# Fitting a minibinder to a Streptomyces DUF1876 protein

How can a small protein grip a surface that is mostly polar? This site, on a DUF1876 domain-containing protein from Streptomyces, is a strand lying beside a helix. It offers backbone groups, polar side chains and scattered charges, with few nonpolar patches. Any polar group the binder covers gives up water and needs a partner in exchange.

Target sequence: MWPAGLGATISGGHRTRCARRLPVTGTKSWQAQIDITETDSEVTAEARLSGTNGAPLVGNGTALCNPADENVPAIGDELAVARALSHLSHQLLNAAADDIEAHTHKPVERLRP

Starting binder, 69 residues: MKRKLIKIKKVKDQNGYTYYLYFSNGSLAQAYYNEKRRIVWLQLDNPGPEFEGKSLKEVLKKVEEYLAQ

This is the structural model for those sequences.
């Protein structure tokens, strides 16, 4: 039984030595919660990004488990999470394209990282 | 040895569909359809090449061409 909210938290800023005072400053923080579900045959991951101005964004990813590779069980978790984060990144690009279209009233085909 | 697509599973998600693509070499790829933008995106491996198109069929054709090289 896993407690809710065990996902990783990702902030939009870098942890640095104390930030220099700048003429215009501001900090926004977003949070990413990562939930992993393991079965005998596969690992699934969901990365949910919240704290944005829009609806929460979700990426999902799956890795297949190979029983013959039991010596490296964490690889499935890492691969599933990596795929979920890649999907989430793409969801952000889609959201950015939507925001640009709403602002300019012109179609945007695809943003690239 | 070329991998061949064996099986496709389609699952509804937040923005459209996730397609699970099972290949003969035991690997899995995922493709994502964004219903609002009407774009399919696929990353074949992670890291690896990405493919996009207006339909799963179009994207799979690009994947097939890549794998034939």
């Amino acid at each position: 039984m896993w407690p809710a909210g065990l996902g990783a938290t990702i902030s939009g800023g870098h942890r640095t030595r104390c930030a220099r005072r700048l003429p215009v400053t501001g900090t926004k923080s977003w949070q990413a919660q990562i939930d992993i579900t393991e079965t005998d045959s596969e690992v699934t991951a969901e990365a949910r990004l919240s704290g944005t101005n829009g609806a929460p964004l979700v990426g999902n990813g799956t890795a297949l488990c190979n029983p013959a590779d039991e010596n490296v069980p964490a690889i499935g978790d890492e691969l599933a999470v990596a795929r979920a984060l890649s999907h989430l990144s793409h969801q952000l690009l889609n959201a950015a394209a939507d925001d640009i279209e709403a602002h300019t009233h012109k179609p945007v085909e695809r943003l690239r990282p | 040895m070329k991998r061949k697509l064996i099986k496709i599973k389609k699952v509804k998600d937040q923005n459209g569909y996730t397609y699970y693509l099972y290949f003969s070499n035991g690997s899995l790829a995922q493709a994502y359809y964004n219903e609002k933008r009407r774009i399919v995106w696929l990353q074949l491996d992670n890291p690896g090449p990405e493919f996009e198109g207006k339909s799963l069929k179009e994207v799979l054709k690009k994947v097939e061409e890549y794998l034939a090289q």

All structures and effects here come from a prediction model, and real binding may differ. Each variant is compared with the template, the best design up to that point. Changes are always made in the binder.

## 1. Positions 18, 28 and 50

Problem: Thr18 hydrogen-bonds to target Asn60, Leu28 rests against target Thr62 and Leu64, and Glu50 forms a salt bridge with target Arg110. What follows from changing Thr18 to Ser, Leu28 to Ile and Glu50 to Tyr?

Solution: The variant underperforms in silico. Ile28 keeps leucine's contacts and adds target Ala63 and Arg83, but Ser18 loses the hydrogen bond and Tyr50 the salt bridge. Those losses may outweigh the gains, though no change is isolated.

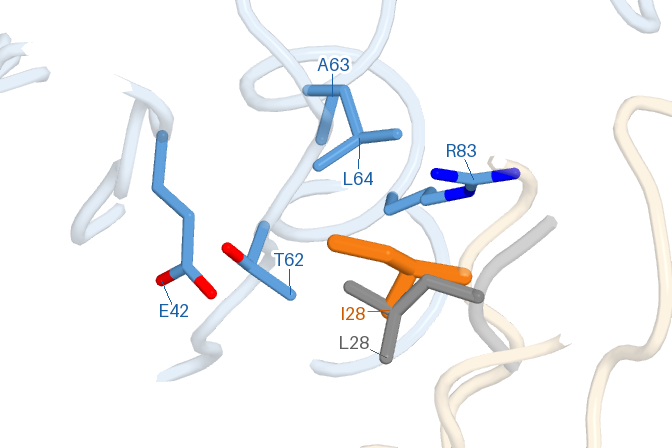
Leu28 to Ile near target Thr62, Ala63, Leu64 and Arg83, with the old side chain gray, the new one orange and target residues blue. Here and below, any dashes link polar atoms that lie close in one sampled model; the text follows the consensus of the predictions, so the two can differ.

## 2. Positions 34, 37 and 39

Problem: Binder loop residue Arg37 contacts target Asn94, Asp98, Glu101 and the Val108 backbone, while Asn34 and Ile39 only graze the target. How do Asn34 to Asp, Arg37 to Lys and Ile39 to Thr fare together?

Solution: This variant outperforms the template in silico and replaces it. Lys37 retains the Asn94 contact and Asp98 salt bridge; Asp34 and Thr39 have no lasting partners. Elsewhere, binder Gln14 and Asn15 gain hydrogen bonds to target Arg48 and the Val58 backbone, while Lys36 lets go of target Asp98. The contacts single out no cause.

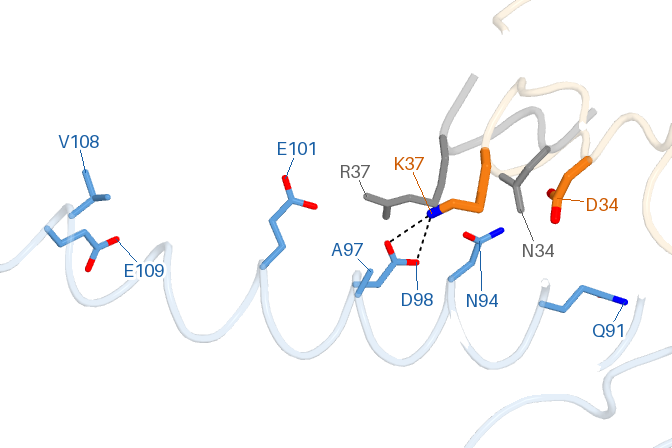
Arg37 to Lys and Asn34 to Asp, with target Asn94, Asp98 and Glu101.

## 3. Positions 15, 28 and 32

Problem: Asn15 and Tyr32 hydrogen-bond to the target backbone at Val58 and Asn60 respectively, and Leu28 meets target Thr62 and Leu64. What about Asn15 to Asp, Leu28 to Asn and Tyr32 to Trp?

Solution: In silico, the combination underperforms badly. Trp32 adds hydrogen bonds to target Asn60 and His87, and Asn28 bonds to target Arg83, but Asp15 disengages. Aspartate's side chain cannot donate a hydrogen bond as asparagine's does, and position 28 becomes polar; either could contribute.

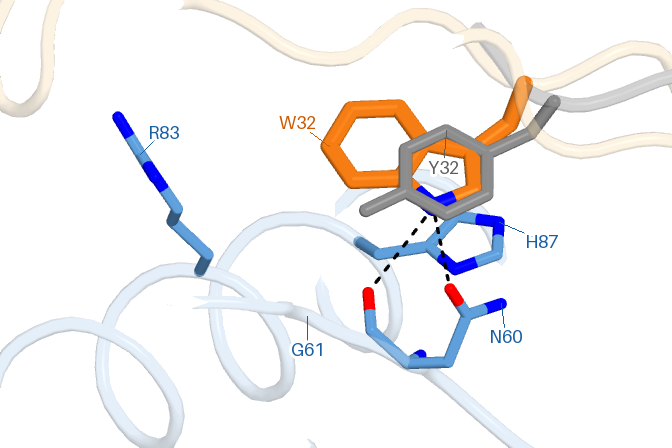
Tyr32 to Trp beside target Asn60, Gly61, Arg83 and His87.

## 4. Position 46

Problem: Asn46, in a binder loop, leans on Arg83 of the target helix. What does Asn46 to Tyr do?

Solution: The variant is about level in silico, so the template stays. Tyr46 reaches target Ser86 as well as Arg83, but added bulk alone apparently brings little.

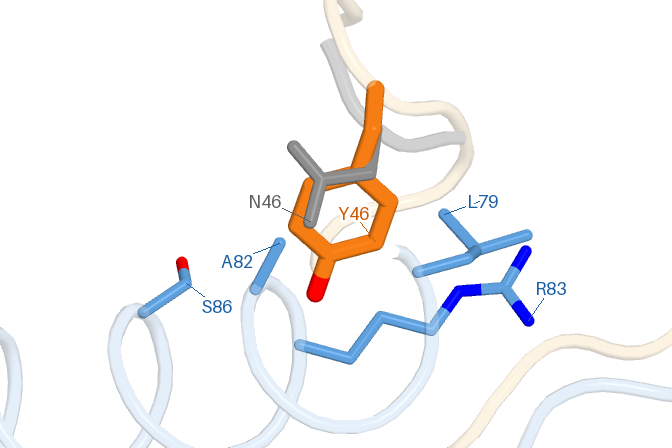
Asn46 to Tyr beside target Ala82, Arg83 and Ser86.

## 5. Positions 13, 14 and 26

Problem: Asp13 brushes target Asn60, Gln14 hydrogen-bonds to target Arg48, and Gly26 skims target Leu64. What results from Asp13 to Asn, Gln14 to Glu and Gly26 to Ile?

Solution: The variant underperforms by a wide margin in silico. Glu14 forms a salt bridge with Arg48, but binder Asn15, Thr18 and Gln30 lose hydrogen bonds to the target strand. Ile26 finds no stable partner, and replacing a flexible glycine might strain the binder.

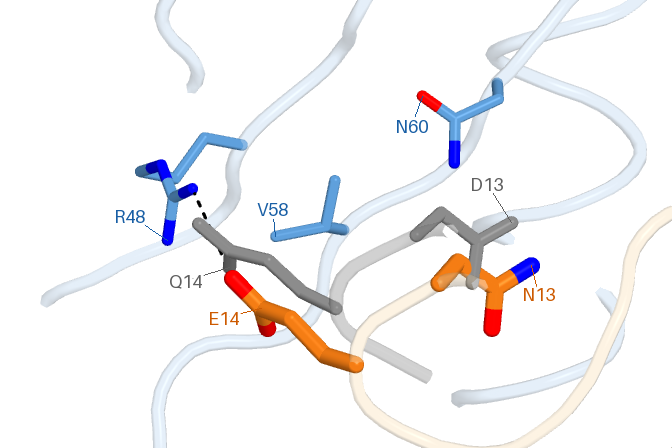
Gln14 to Glu and Asp13 to Asn, with target Arg48, Val58 and Asn60.

## 6. Position 28

Problem: Leu28, on the binder's third strand, covers target Thr62 and Leu64, with target Glu42 nearby. How does Leu28 to Lys compare?

Solution: This single change underperforms heavily in silico. Lys28 pairs with Glu42 and still touches Leu64, but leaves Thr62, and binder Gln14 and Gln30 lose hydrogen bonds. An exposed salt bridge is probably poor compensation for leucine's compact nonpolar fit.

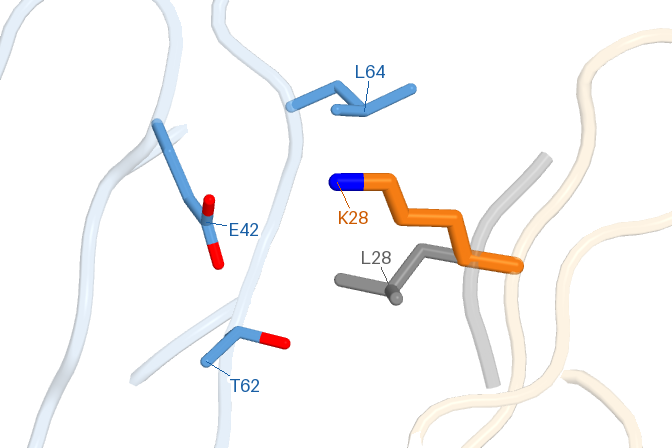
Leu28 to Lys among target Glu42, Thr62 and Leu64.

## 7. Position 43

Problem: Gln43, on the binder's fourth strand, hydrogen-bonds to target Ser86. What is the effect of Gln43 to Glu?

Solution: Performance in silico is essentially unchanged, and the template stays. Glu43 keeps the bond, probably because both side chains offer an oxygen to the serine hydroxyl at the same reach.

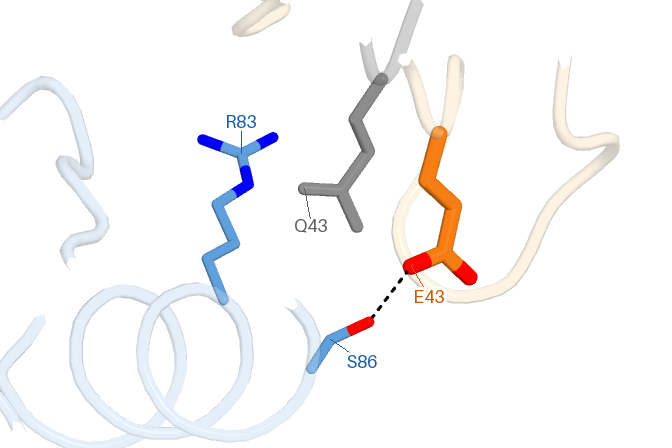
Gln43 to Glu near target Arg83 and Ser86.

## 8. Position 22

Problem: Tyr22, on the binder's second strand, makes only glancing contact with target Leu64. What comes of Tyr22 to Asn?

Solution: The variant underperforms in silico. Asn22 grazes Leu64 too, so the contacts do not explain the drop. The ring may support the binder's own sheet, for which asparagine is less suited.

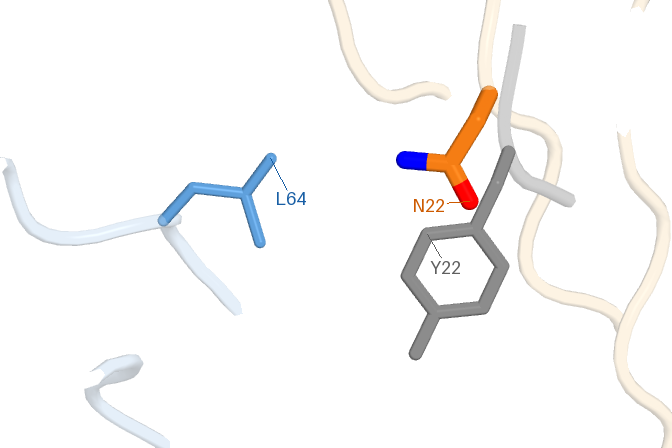
Tyr22 to Asn beside target Leu64.

## 9. Position 46

Problem: The template's Asn46 lies against target Arg83. How does Asn46 to Leu fare?

Solution: Leucine outperforms asparagine in silico, and this variant becomes the template. Leu46 settles against target Ala82, Arg83 and Ser86. Its branched nonpolar tip likely fits the alanine methyl and the arginine's carbon chain, whereas tyrosine did not engage Ala82.

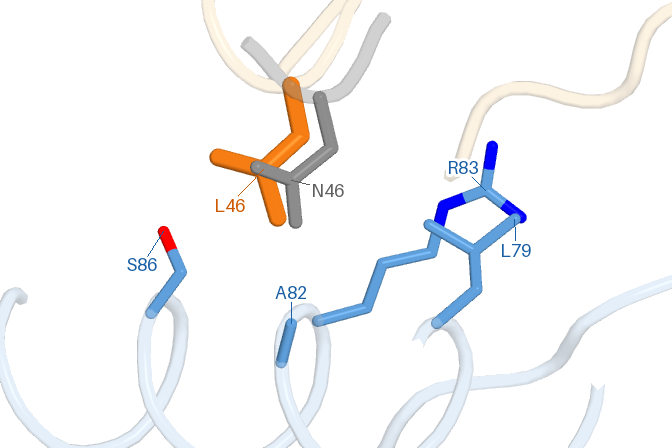
Asn46 to Leu beside target Ala82, Arg83 and Ser86.

## 10. Positions 15, 22 and 28

Problem: Asn15 hydrogen-bonds to target Val58 and Gln91, Tyr22 skirts target Leu64, and Leu28 sits over target Thr62 and Leu64. What happens with Asn15 to Met, Tyr22 to Arg and Leu28 to Gln?

Solution: The set underperforms severely in silico. Met15 loses asparagine's hydrogen bonds, Arg22 stays peripheral, and Gln28 leaves Thr62 while bonding to target Arg83 and the Leu64 backbone. The earlier lysine result makes a polar residue at 28 suspect, but all three changes may matter.

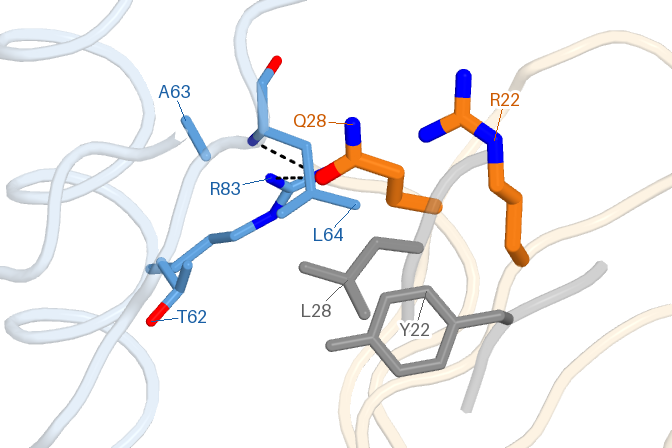
Leu28 to Gln and Tyr22 to Arg, with target Thr62, Leu64 and Arg83.

## 11. Positions 32, 37 and 46

Problem: Tyr32 links target Asn60 and His87, Lys37 pairs with target Asp98, and Leu46 covers target Ala82, Arg83 and Ser86. Where do Tyr32 to Leu, Lys37 to Thr and Leu46 to Gln lead?

Solution: The variant greatly underperforms in silico, and the model cannot place it reliably. New contacts are therefore unknown. Removing a hydroxyl, a charge and a nonpolar contact together plausibly leaves too little to hold it.

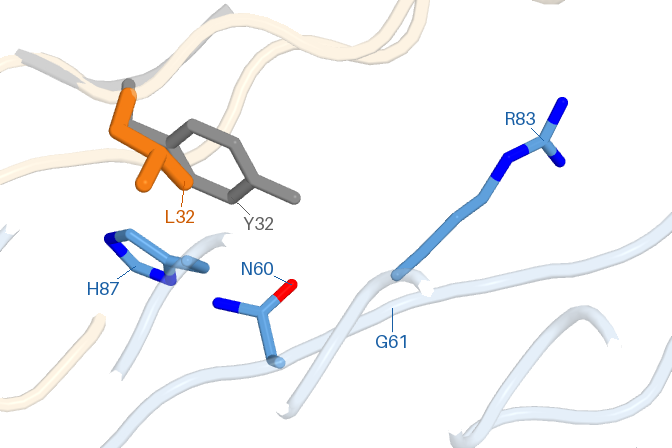
Tyr32 to Leu near target Asn60 and His87, with the variant superimposed on the template's pose.

## 12. Position 20

Problem: Tyr20, on the binder's second strand, lies against target Thr62. What does Tyr20 to Thr bring?

Solution: The variant outperforms in silico and is carried forward as the template. Thr20 hardly reaches Thr62, and binder Gln30 loses its bond to target Asn60. However, binder Tyr22 now hydrogen-bonds to target Glu42, and Leu28 gains target Ala63 and Arg83. A smaller, strand-friendly residue seems to let its neighbours sit closer.

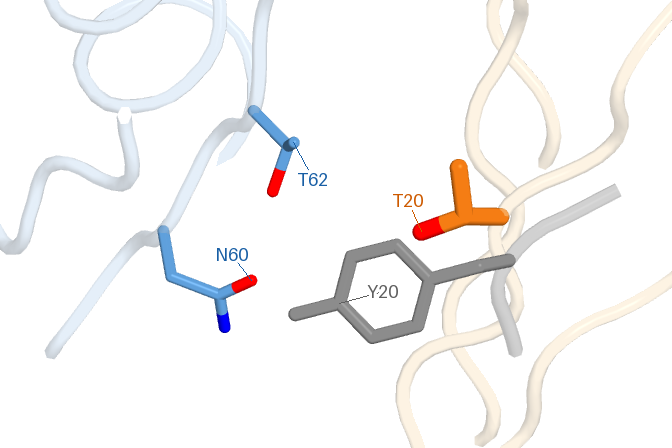
Tyr20 to Thr beside target Asn60 and Thr62.

## 13. Position 14

Problem: Binder loop residue Gln14 now rests on target Val58. How does Gln14 to Asp compare?

Solution: The two roughly tie in silico, leaving the template in place. Asp14 forms a salt bridge with target Arg48 but approaches the like charge of target Glu46, and binder Thr18 loses its bond to target Asn60. Gains and losses may cancel.

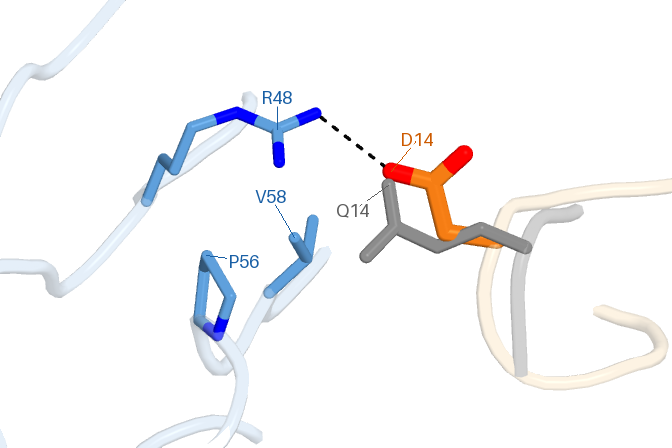
Gln14 to Asp near target Arg48, Pro56 and Val58.

## 14. Position 22

Problem: Tyr22 now touches target Glu42 and hydrogen-bonds to it. What follows from Tyr22 to His?

Solution: Little changes in silico, and the template is kept. His22 lies against target Leu64 instead, while binder Leu28 loses target Ala63 and Arg83. Given the drop with asparagine, an aromatic ring may matter more here than the Glu42 bond.

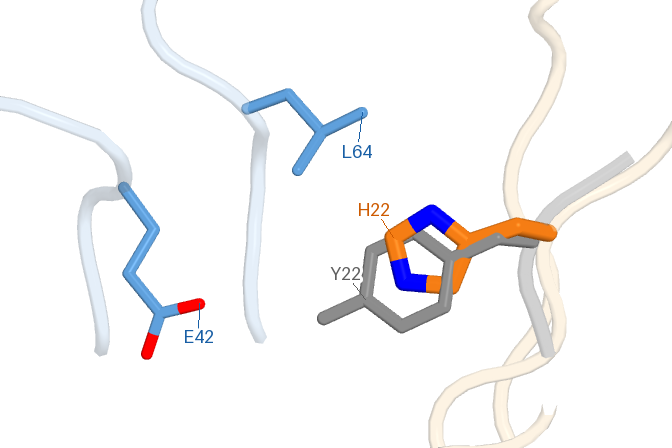
Tyr22 to His with target Glu42 and Leu64.

## 15. Positions 28, 50 and 52

Problem: Leu28 nestles among target Ala63, Leu64 and Arg83, Glu50 brushes target Arg110 and Arg112, and Glu52 pairs with Arg110. What about Leu28 to Phe, Glu50 to Asp and Glu52 to Asp?

Solution: The variant underperforms drastically in silico, with no trustworthy binding position predicted. Phenylalanine may crowd the space leucine fills, and the shorter acids may fall short of the arginines. Neither explanation is tested alone.

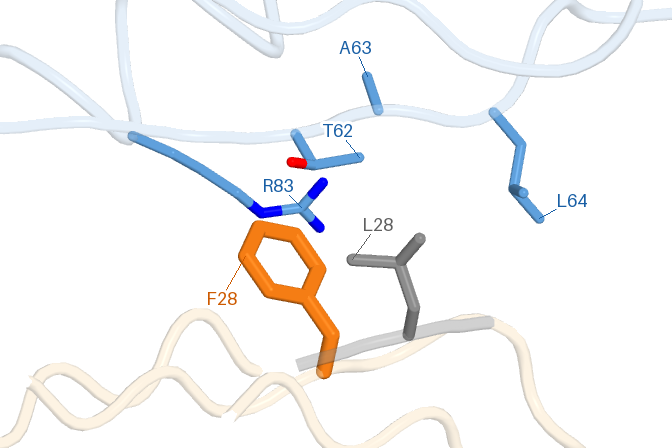
Leu28 to Phe near target Ala63, Leu64 and Arg83, with the variant superimposed on the template's pose.

## 16. Positions 9, 26 and 41

Problem: Lys9 pairs with target Glu42, Gly26 skims target Leu64, and Trp41 spans target Ser86, His87 and His90. How do Lys9 to Arg, Gly26 to Val and Trp41 to Asn fare?

Solution: Together they underperform sharply in silico. Arg9 keeps the salt bridge and Val26 remains marginal, but Asn41 only grazes His90. Losing tryptophan's broad face on the helix is a likely cause, although replacing glycine may also contribute.

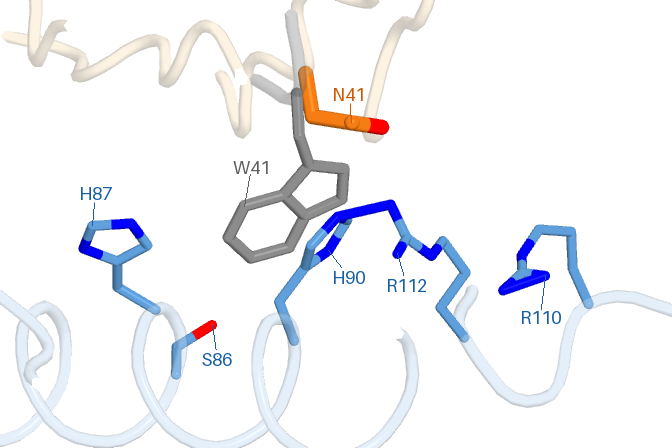
Trp41 to Asn beside target Ser86, His87 and His90.

## 17. Positions 43, 46 and 50

Problem: Gln43 hydrogen-bonds to target Ser86, Leu46 covers target Ala82, Arg83 and Ser86, and Glu50 lies near target Arg110. What results from Gln43 to Phe, Leu46 to Asn and Glu50 to Tyr?

Solution: In silico, this variant underperforms by a large margin. Phe43 cannot keep the hydrogen bond, Asn46 shifts to target Leu79, and Tyr50 has no consistent partner. The hold on the helix probably loosens, in line with the earlier preference for leucine at 46.

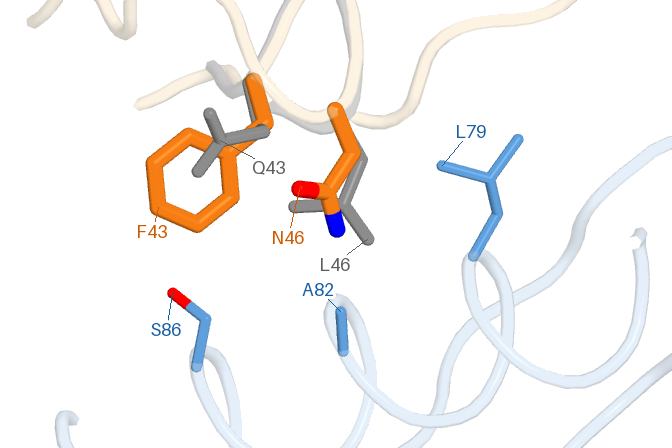
Leu46 to Asn and Gln43 to Phe near target Leu79, Ala82 and Ser86, with the template binder superimposed on the variant's pose.

## What this target wants

The best design is variant 12: MKRKLIKIKKVKDQNGYTYTLYFSNGSLAQAYYDEKKRTVWLQLDLPGPEFEGKSLKEVLKKVEEYLAQ

It carries Tyr20 to Thr, Asn34 to Asp, Arg37 to Lys, Ile39 to Thr and Asn46 to Leu. It far outperforms the starting binder in silico, with a confidently predicted interface.

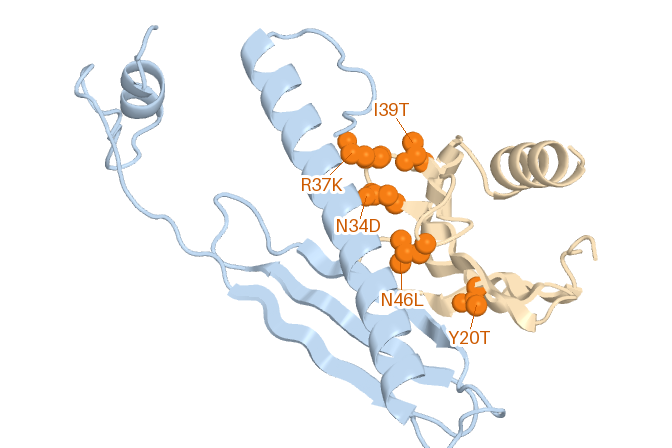
The final complex, with the target pale blue, the binder pale orange and side chains that differ from the start as orange spheres.

The predictions favor nonpolar contact between the target's strand and helix: binder Leu28 against target Ala63, Leu64 and Arg83, and Leu46 against target Ala82, Arg83 and Ser86. They also favor a small threonine at binder position 20 and an aromatic ring at 22. Binder Trp41 covers target Ser86, His87 and His90, though its value is never tested alone.

Polar partners complete the modelled interface. Binder Asp13, Asn15, Thr18, Gln30 and Tyr32 hydrogen-bond along the target strand from Val58 to Thr62, and glutamine or glutamate at 43 serves target Ser86. Binder Lys9, Lys37 and Glu52 pair with target Glu42, Asp98 and Arg110 respectively.

The predictions argue against lysine at binder position 28 and asparagine at 22. More tentatively, since these changes come in groups, they disfavor other substitutes for Leu28, branched residues in place of Gly26, and replacing Asn15, Tyr32 or Trp41. An added salt bridge or hydrogen bond is not enough to improve the predicted fit when it displaces a well-seated contact.